The target was the pentatricopeptide-repeat region of a PRORP domain-containing protein from the grasses (Poaceae).

Target sequence: MENEYRILPTMEHYTCIVNMLSKAGMIDEAYGFVSKRKPLDSEPSVLRALLQACLVHRNARIGEIVAKRLIDLEPGNARNFVVLMEIYQNAGRLVEVEKEKKTMRDRGLSC

Starting nanobody, numbered sequentially like the target: EVQLVESGGGVVQPGGSLRLSCVASRIDYDYYRMAWYRQTPGNQRDWLATINSNSSIQYADSVKGRFTVSRDNAKNTVYLQMNSLRPEDTALYYCRDLRTRYWGQGTLVTVSS

Modelled complex:
């Protein structure tokens, strides 16, 4: 008749938790949750959500970490470089901005 | 857990071709993402190409038109076909599993007269 099984967490469930923590401004907690879970710490959609929360809540430290991880995961995605450069520019780290521009040019990425 | 072994490197004349292989073992999942990088002495590893889970491929501008990536899922192998090789292509070539971020040990390509 019925097969009521305990539902295992899905990527959507984990993403929901990350979004809830992020909206509450609990960026360190959201990052800690993600970093402890290997499939989650390599999911670009989750990392993009966390990165957006870092921008909104002005968490440059975690924002830099997450943006660099996204660049590792999506080496051909120019958007990740643009966000990292925004973080650096807002922090006055202009040498790092120029380094990322050079990497983008070397890869043939446009923005 | 994932183990990557590159092979196919060697010495070749300018204008020549080589085909590199990256064999992945202990892959527990379908639809993995793999990338090729290269490294010259004193520099960081440079991204060359990615083959995505859906088999779409991206190339760095420096290798577009000369390098081609392909995959054989039955053998858990990703290939890098390198044509029209130039001396500046001399490097240690790596594959990388982008999900786990593990690297292979590299295979050396030397392009010289």
């Amino acid at each position: 008749m019925e097969n009521e099984y305990r539902i295992l967490p899905t990527m959507e469930h984990y993403t929901c938790i990350v979004n809830m923590l992020s909206k509450a401004g609990m960026i360190d907690e959201a990052y800690g949750f993600v970093s402890k879970r290997k499939p989650l710490d390599s999911e670009p959609s989750v990392l993009r959500a966390l990165l957006q929360a870092c921008l909104v809540h002005r968490n440059a430290r975690i924002g830099e970490i997450v943006a660099k991880r996204l660049i590792d995961l999506e080496p051909g995605n120019a958007r990740n470089f643009v966000v990292l450069m925004e973080i650096y520019q807002n922090a006055g780290r202009l040498v790092e901005v120029e380094k990322e521009k050079k990497t983008m040019r070397d890869r043939g990425l446009s923005c | 857990e994932v183990q990557l072994v590159e092979s196919g490197g060697g010495v070749v004349q300018p204008g020549g071709s080589l085909r590199l292989s990256c064999v992945a073992s202990r892959i527990d999942y379908d639809y993995y993402r793999m990338a090729w990088y290269r490294q010259t002495p004193g520099n960081q590893r440079d991204w060359l190409a990615t083959i995505n889970s859906n088999s779409s491929i991206q190339y760095a501008d420096s290798v577009k038109g000369r390098f081609t990536v392909s995959r054989d899922n039955a053998k858990n192998t990703v290939y890098l076909q390198m044509n029209s090789l130039r001396p500046e292509d001399t490097a240690l070539y790596y594959c990388r599993d982008l999900r786990t971020r593990y690297w292979g040990q590299g295979t050396l390509v030397t392009v010289s007269s």

Every structure and binding outcome described here was predicted by computation, and none was measured experimentally.

The first candidate changed two residues in the binder's CDR3 loop, leucine 98 to asparagine and arginine 99 to glycine. Leu98 had rested on the target's Pro75, and Arg99 had lain against its Ser42, hydrogen-bonding to it through the backbone. The candidate underperformed the starting design in silico, which remained the reference. No reliable pose emerged, perhaps because nothing in this setting made up for the lost packing.

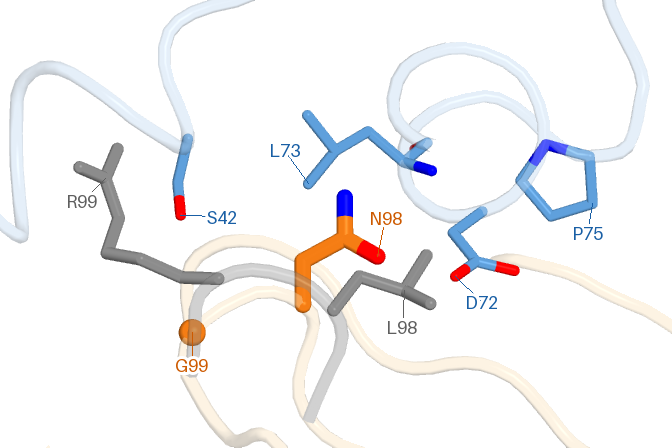
Leucine 98 to asparagine and arginine 99 to glycine, overlaid on the earlier pose near target Ser42 and Pro75, with old side chains gray, new ones orange and target residues blue. In every panel, a dashed line is a polar contact in that particular model; a bond that most other predictions lack is treated as absent in the text.

Next came arginine 101 to glycine and tyrosine 102 to serine, also in CDR3. Arg101 had leaned on the target's Arg69 despite their like charges, while Tyr102 had no stable contact. The pair was predicted to be neutral and was not kept. Neither new residue engaged the target, so relief from repulsion may have offset the loss of packing.

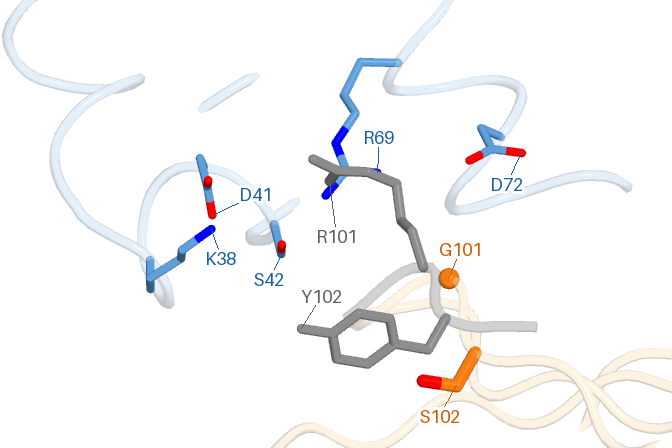
Arginine 101 to glycine and tyrosine 102 to serine, near target Arg69 and Asp72.

Another candidate combined tyrosine 32 to arginine, in CDR1, with leucine 98 to asparagine and arginine 99 to glycine. Tyr32 had made no lasting contact, whereas the other two had met the target's Pro75 and Ser42. It scored below the reference. The pose was again uncertain, so Arg32 was not enough to rescue the CDR3 pair.

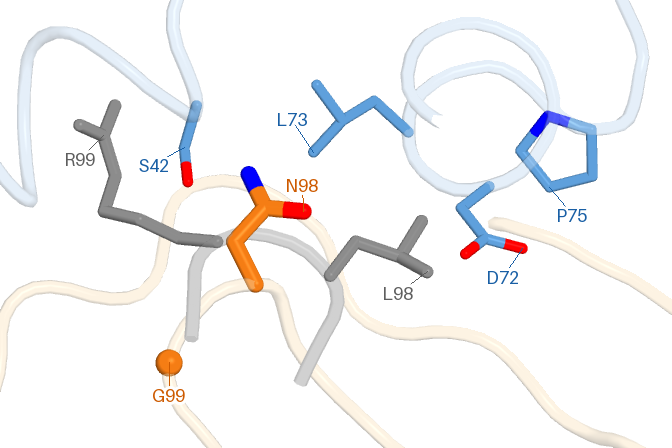
Leucine 98 to asparagine and arginine 99 to glycine, overlaid on the earlier pose near target Ser42 and Pro75.

Tyrosine 32 to arginine was then paired with arginine 33 to tyrosine. Of the old residues, only Arg33 had engaged the target, packing against Leu73 and hydrogen-bonding to its backbone. This candidate outperformed the reference in silico and replaced it. Tyr33 grazed the target's Pro44 and Leu73, and Arg32 had no stable partner. An aromatic ring plausibly suited that nonpolar patch, although such light contact did not fully explain the gain.

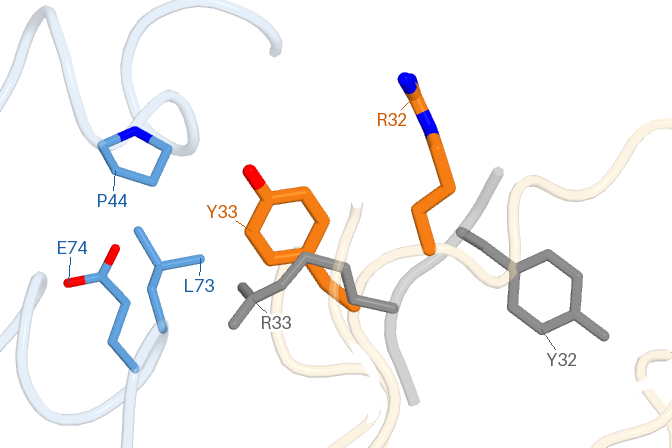
Arginine 33 to tyrosine and tyrosine 32 to arginine, with target Pro44, Leu73 and Glu74.

Leucine 98 to isoleucine and arginine 101 to lysine followed. In the new reference, Leu98 touched the target's Leu73 and Pro75, and Arg101 lay against its Arg69 while forming a salt bridge with its Asp72. The replacements were predicted to be deleterious, and no dependable pose was found. Both preserved chemical class, so a change of branching or of charged-group shape may have mattered.

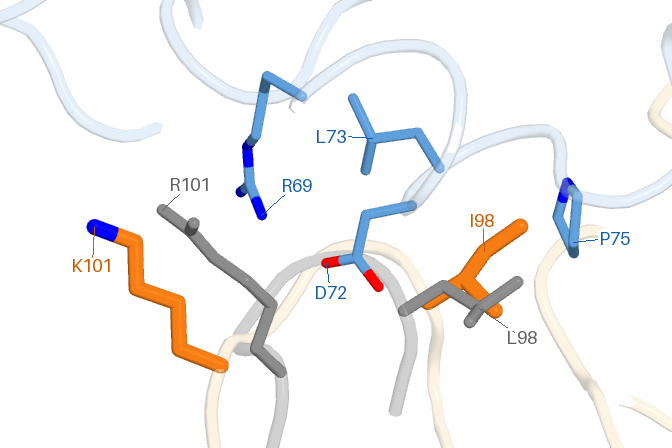
Leucine 98 to isoleucine and arginine 101 to lysine, with target Arg69, Asp72, Leu73 and Pro75.

Leucine 98 to asparagine and arginine 99 to glycine were next applied to the binder carrying Arg32 and Tyr33. Here Leu98 had packed against the target's Leu73 and Pro75, and Arg99 against its Ser42. The candidate scored far above the reference and took its place.

The backbones of Asn98 and Gly99 both hydrogen-bonded to the target's Arg69. Asn98 also bonded to the backbone of the target's Asp72 and packed against Leu73, while the binder's Arg32 gained a salt bridge with target Glu43. Glycine's small size and flexibility probably let the loop offer its backbone to Arg69. This candidate differed from the unsuccessful third one only at position 33, so the predicted benefit of the pair depended on having tyrosine there in place of arginine.

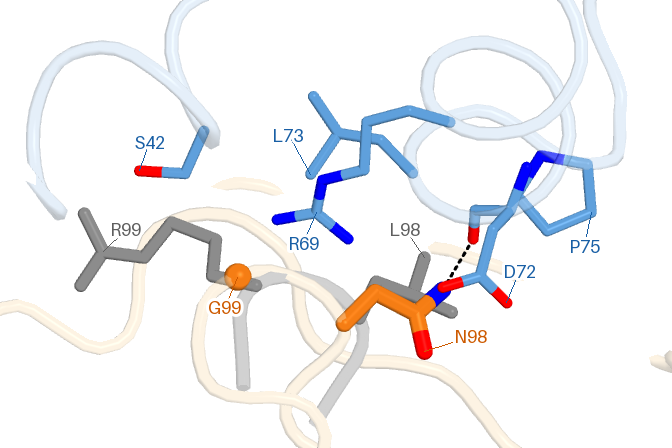
Leucine 98 to asparagine and arginine 99 to glycine, with target Arg69, Asp72 and Leu73.

The next candidate carried tyrosine 59 to leucine, in CDR2, and glycine 99 to tyrosine. Tyr59 had brushed the target's Arg107, and Gly99 had bonded to its Arg69. In silico, it underperformed. Leu59 made no stable contact, and Tyr99 settled against the target's Ser42 without the Arg69 bond, which suggested that added packing was a poor exchange for the backbone interaction.

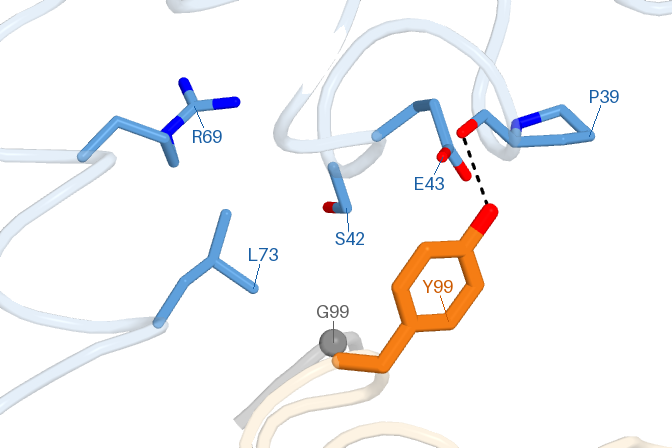
Glycine 99 to tyrosine, with target Ser42 and Arg69.

Arginine 32 to tyrosine, arginine 96 to tyrosine and arginine 101 to glutamine were tried together. Arg32 and Arg96 had formed salt bridges with the target's Glu43 and Asp72, respectively, and Arg101 had rested on its Arg69, close to Lys38. The candidate scored far below the reference and had no credible pose. Losing the partners of both acidic residues probably outweighed any easing of repulsion.

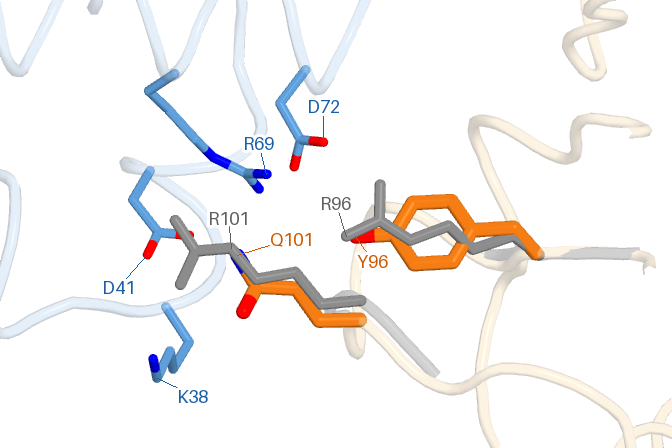
Arginine 101 to glutamine and arginine 96 to tyrosine, overlaid on the earlier pose near target Lys38, Arg69 and Asp72.

Another combination was tyrosine 31 to leucine, glycine 99 to arginine and arginine 101 to proline. Tyr31, in CDR1, had no regular partner, while Gly99 and Arg101 both met the target's Arg69. The predicted effect was strongly deleterious, and the pose was unresolved. A bulky cation at 99 and a rigid proline at 101 could each have disturbed the loop beside Arg69.

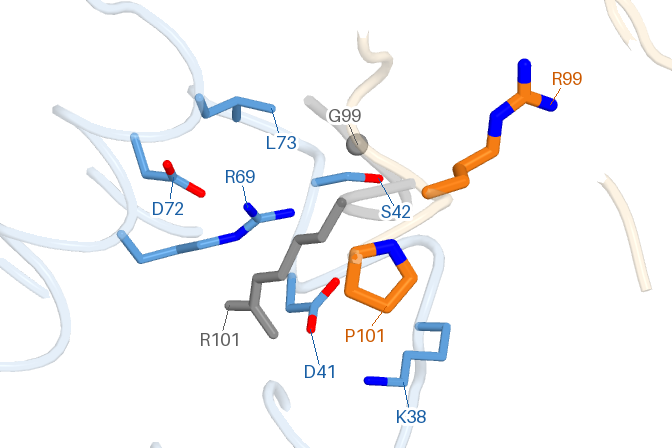
Arginine 101 to proline and glycine 99 to arginine, overlaid on the earlier pose near target Ser42 and Arg69.

Threonine 50 to glutamate, in CDR2, was combined with asparagine 98 to arginine and arginine 101 to lysine. On the target, Thr50 had lightly touched Pro75, Asn98 had engaged Arg69, Asp72 and Leu73, and Arg101 had lain against Arg69. The candidate underperformed by a wide margin in silico. Without a trustworthy pose the cause stayed uncertain, but a long cation seemed ill suited to the compact asparagine's place beside Arg69.

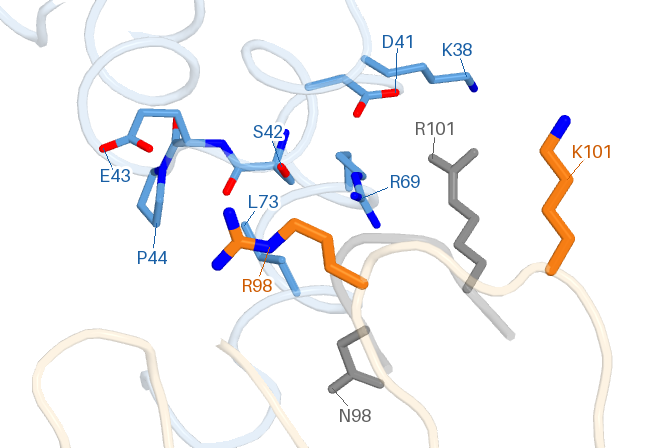
Asparagine 98 to arginine and arginine 101 to lysine, overlaid on the earlier pose near target Arg69 and Leu73.

Asparagine 52 to serine, in CDR2, and threonine 100 to arginine, in CDR3, altered residues with no persistent target contact. The candidate scored about level with the reference and was set aside. The new side chains were equally unengaged, consistent with the lack of change.

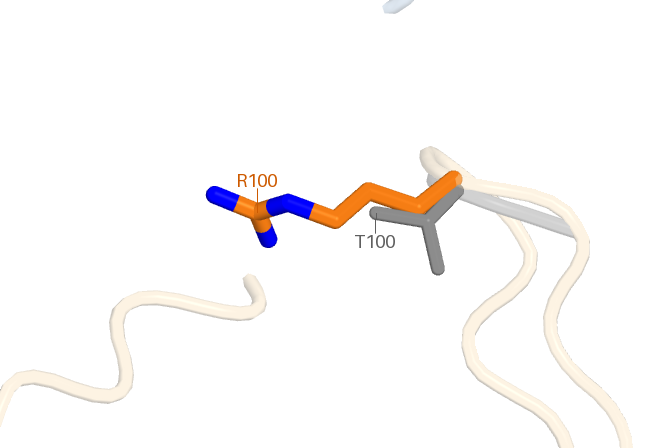
Threonine 100 to arginine, with no target residue near enough to be drawn.

Tyrosine 33 to asparagine came with tyrosine 59 to threonine. Tyr33 by now packed against the target's Pro44 and Leu73, while Tyr59 only skimmed its Arg107. The pair was predicted to be highly deleterious and yielded no reliable pose. A small polar residue at 33 probably could not cover the nonpolar patch, though the replacement at 59 may have contributed.

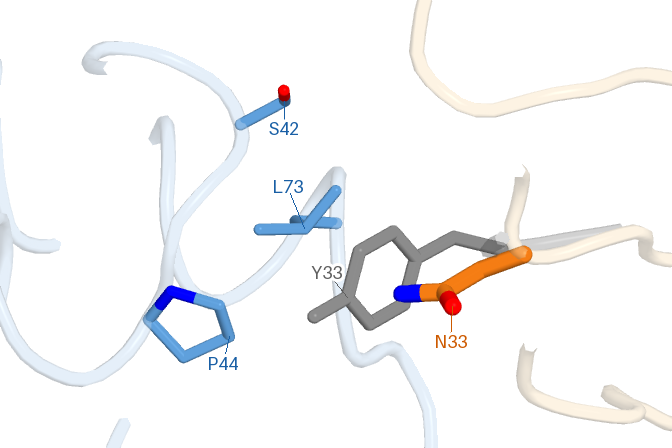
Tyrosine 33 to asparagine, overlaid on the earlier pose near target Pro44 and Leu73.

Arginine 32 to glycine and tyrosine 33 to glutamate replaced the binder's partners for the target's Glu43 and its Pro44–Leu73 patch. This candidate scored far below the reference, with an uncertain pose. It removed a cation and a ring and added negative charge near an acidic residue, all plausible liabilities.

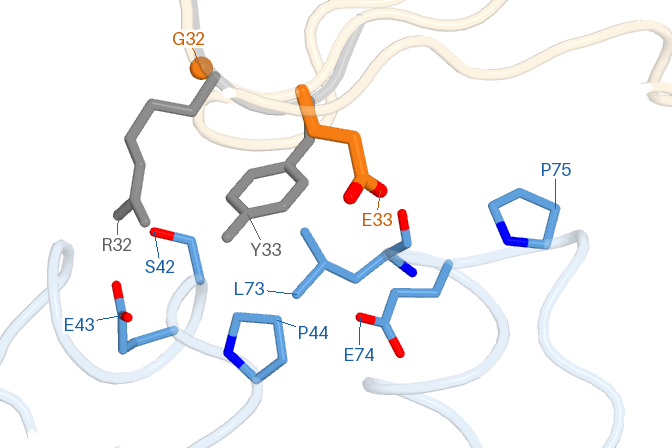
Tyrosine 33 to glutamate and arginine 32 to glycine, overlaid on the earlier pose near target Glu43, Pro44 and Leu73.

Glycine 99 to arginine and arginine 101 to proline, both at positions touching the target's Arg69, were then tried with Tyr31 intact. The candidate underperformed severely in silico and could not be placed with confidence. These CDR3 replacements were therefore sufficient for a large predicted loss without Leu31.

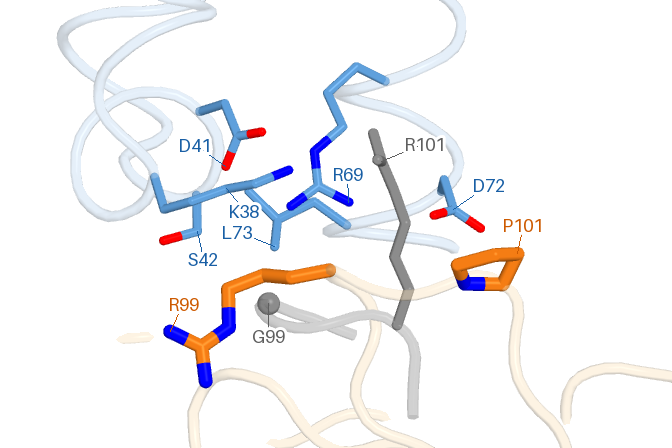
Arginine 101 to proline and glycine 99 to arginine, overlaid on the earlier pose near target Arg69 and Asp72.

Arginine 96 to glycine was paired with glycine 99 to alanine. Arg96 had bridged to the target's Asp72, and Gly99 had bonded to its Arg69. The result was predicted to be strongly deleterious, with no dependable pose. Losing the salt bridge was a likely cause, and whether alanine alone would fit at 99 remained open.

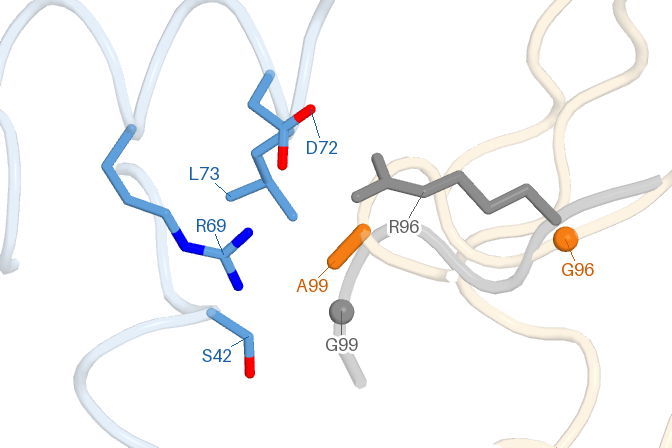
Glycine 99 to alanine and arginine 96 to glycine, overlaid on the earlier pose near target Arg69 and Asp72.

Aspartate 30 to proline, isoleucine 57 to threonine and threonine 100 to arginine changed one residue in each CDR, none in regular contact with the target. The candidate scored above the reference, and all three replacements were carried forward. The new residues made no stable contacts either, but the binder's Tyr29 now packed against the target's Pro39. Proline may have stiffened CDR1 in a helpful shape, although its contribution was not isolated.

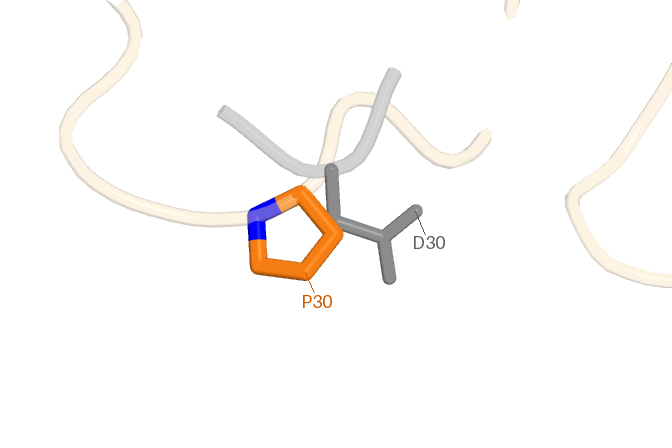
Aspartate 30 to proline, with no target residue within drawing range.

Tyrosine 31 to leucine and serine 55 to glycine, in CDR1 and CDR2, likewise involved residues without lasting target contacts. The pair underperformed the new reference in silico. Neither new residue engaged the target, and the contact between binder Tyr29 and target Pro39 disappeared, suggesting an indirect effect on loop shape.

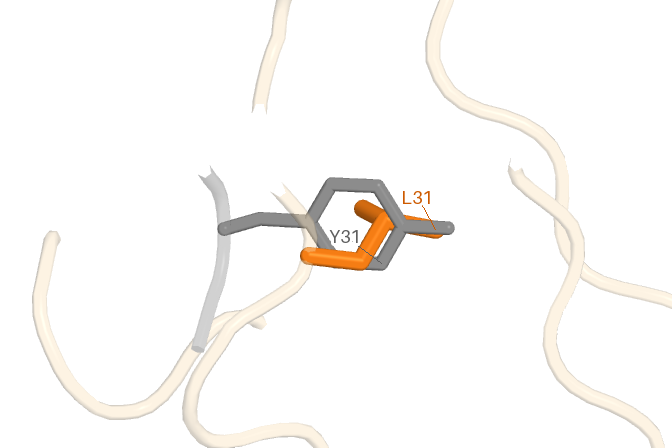
Tyrosine 31 to leucine, with no target residue close enough to appear.

A related candidate carried tyrosine 31 to leucine, asparagine 52 to serine and serine 55 to glycine, again at positions with no steady partner. It scored below the reference. The new residues stayed unengaged and Tyr29 again left the target's Pro39, so Ser52 offered no evident rescue.

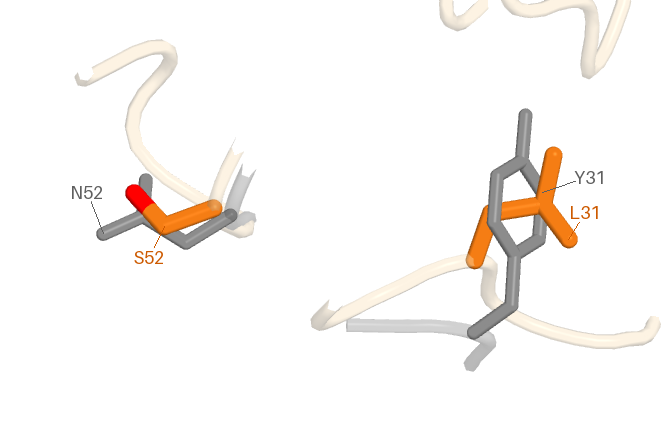
Tyrosine 31 to leucine and asparagine 52 to serine, with no target residue near enough to show.

Tyrosine 31 to leucine was also combined with glycine 99 to arginine. Tyr31 had no stable contact, while Gly99 had bonded to the target's Arg69. The combination was predicted to be severely deleterious. Arg99 packed against the target's Pro44, hydrogen-bonded to the Leu73 backbone and formed a salt bridge with Glu74. However, the Arg69 bond was gone, and the binder's Tyr29, Arg32 and Tyr33 lost their contacts with Pro39, Glu43 and Leu73, respectively. The arginine appeared to gain its partners at CDR1's expense. Tyr29 had let go in every confidently placed Leu31 candidate, hinting that Tyr31 supported that loop.

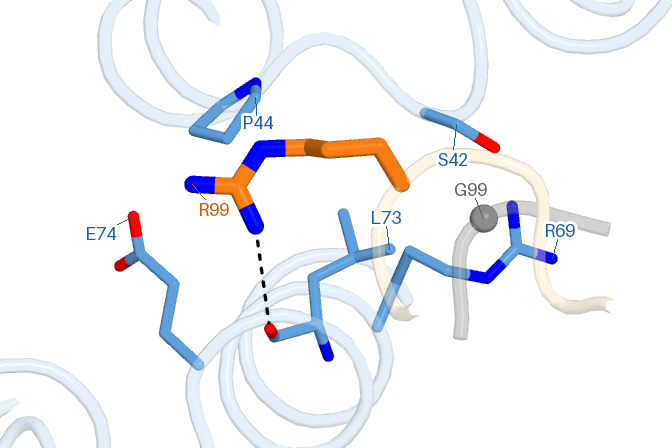
Glycine 99 to arginine, with target Pro44, Arg69, Leu73 and Glu74.

The best design overall was the candidate that introduced Pro30, Thr57 and Arg100 on top of Arg32, Tyr33, Asn98 and Gly99. It scored far above the starting nanobody, and its interface was predicted with moderate confidence.

Final sequence: EVQLVESGGGVVQPGGSLRLSCVASRIDYPYRYMAWYRQTPGNQRDWLATINSNSSTQYADSVKGRFTVSRDNAKNTVYLQMNSLRPEDTALYYCRDNGRRYWGQGTLVTVSS

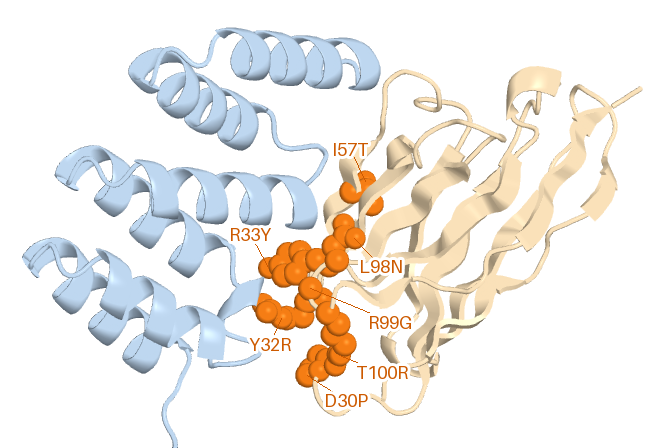
The whole final complex, with the target pale blue, the binder pale orange and side chains that differ from the start as orange spheres.

For this target, the predictions favored an aromatic residue at binder position 33, over target Pro44 and Leu73. Given that ring, they favored a compact, polar asparagine at 98 and glycine at 99, whose backbones bonded to the target's Arg69. Arginines at 32 and 96 complemented the target's Glu43 and Asp72, and binder Tyr29 added packing against Pro39. The binder's Trp47, Gln58 and Asp61 met the target around Pro75, Gly76, Arg107 and Gly108, but were never varied, so their preferences remained untested.

The predictions disfavored bulk at 99, a long cation at 98, small polar or acidic residues at 33, loss of either salt bridge and leucine at 31, although each was tested alongside other replacements. Binder Arg101 sat near a like charge, yet no candidate that replaced it scored higher. Above all, the predictions favored CDR1 and CDR3 residues chosen together, since the same CDR3 pair was deleterious with arginine at 33 and strongly beneficial with tyrosine.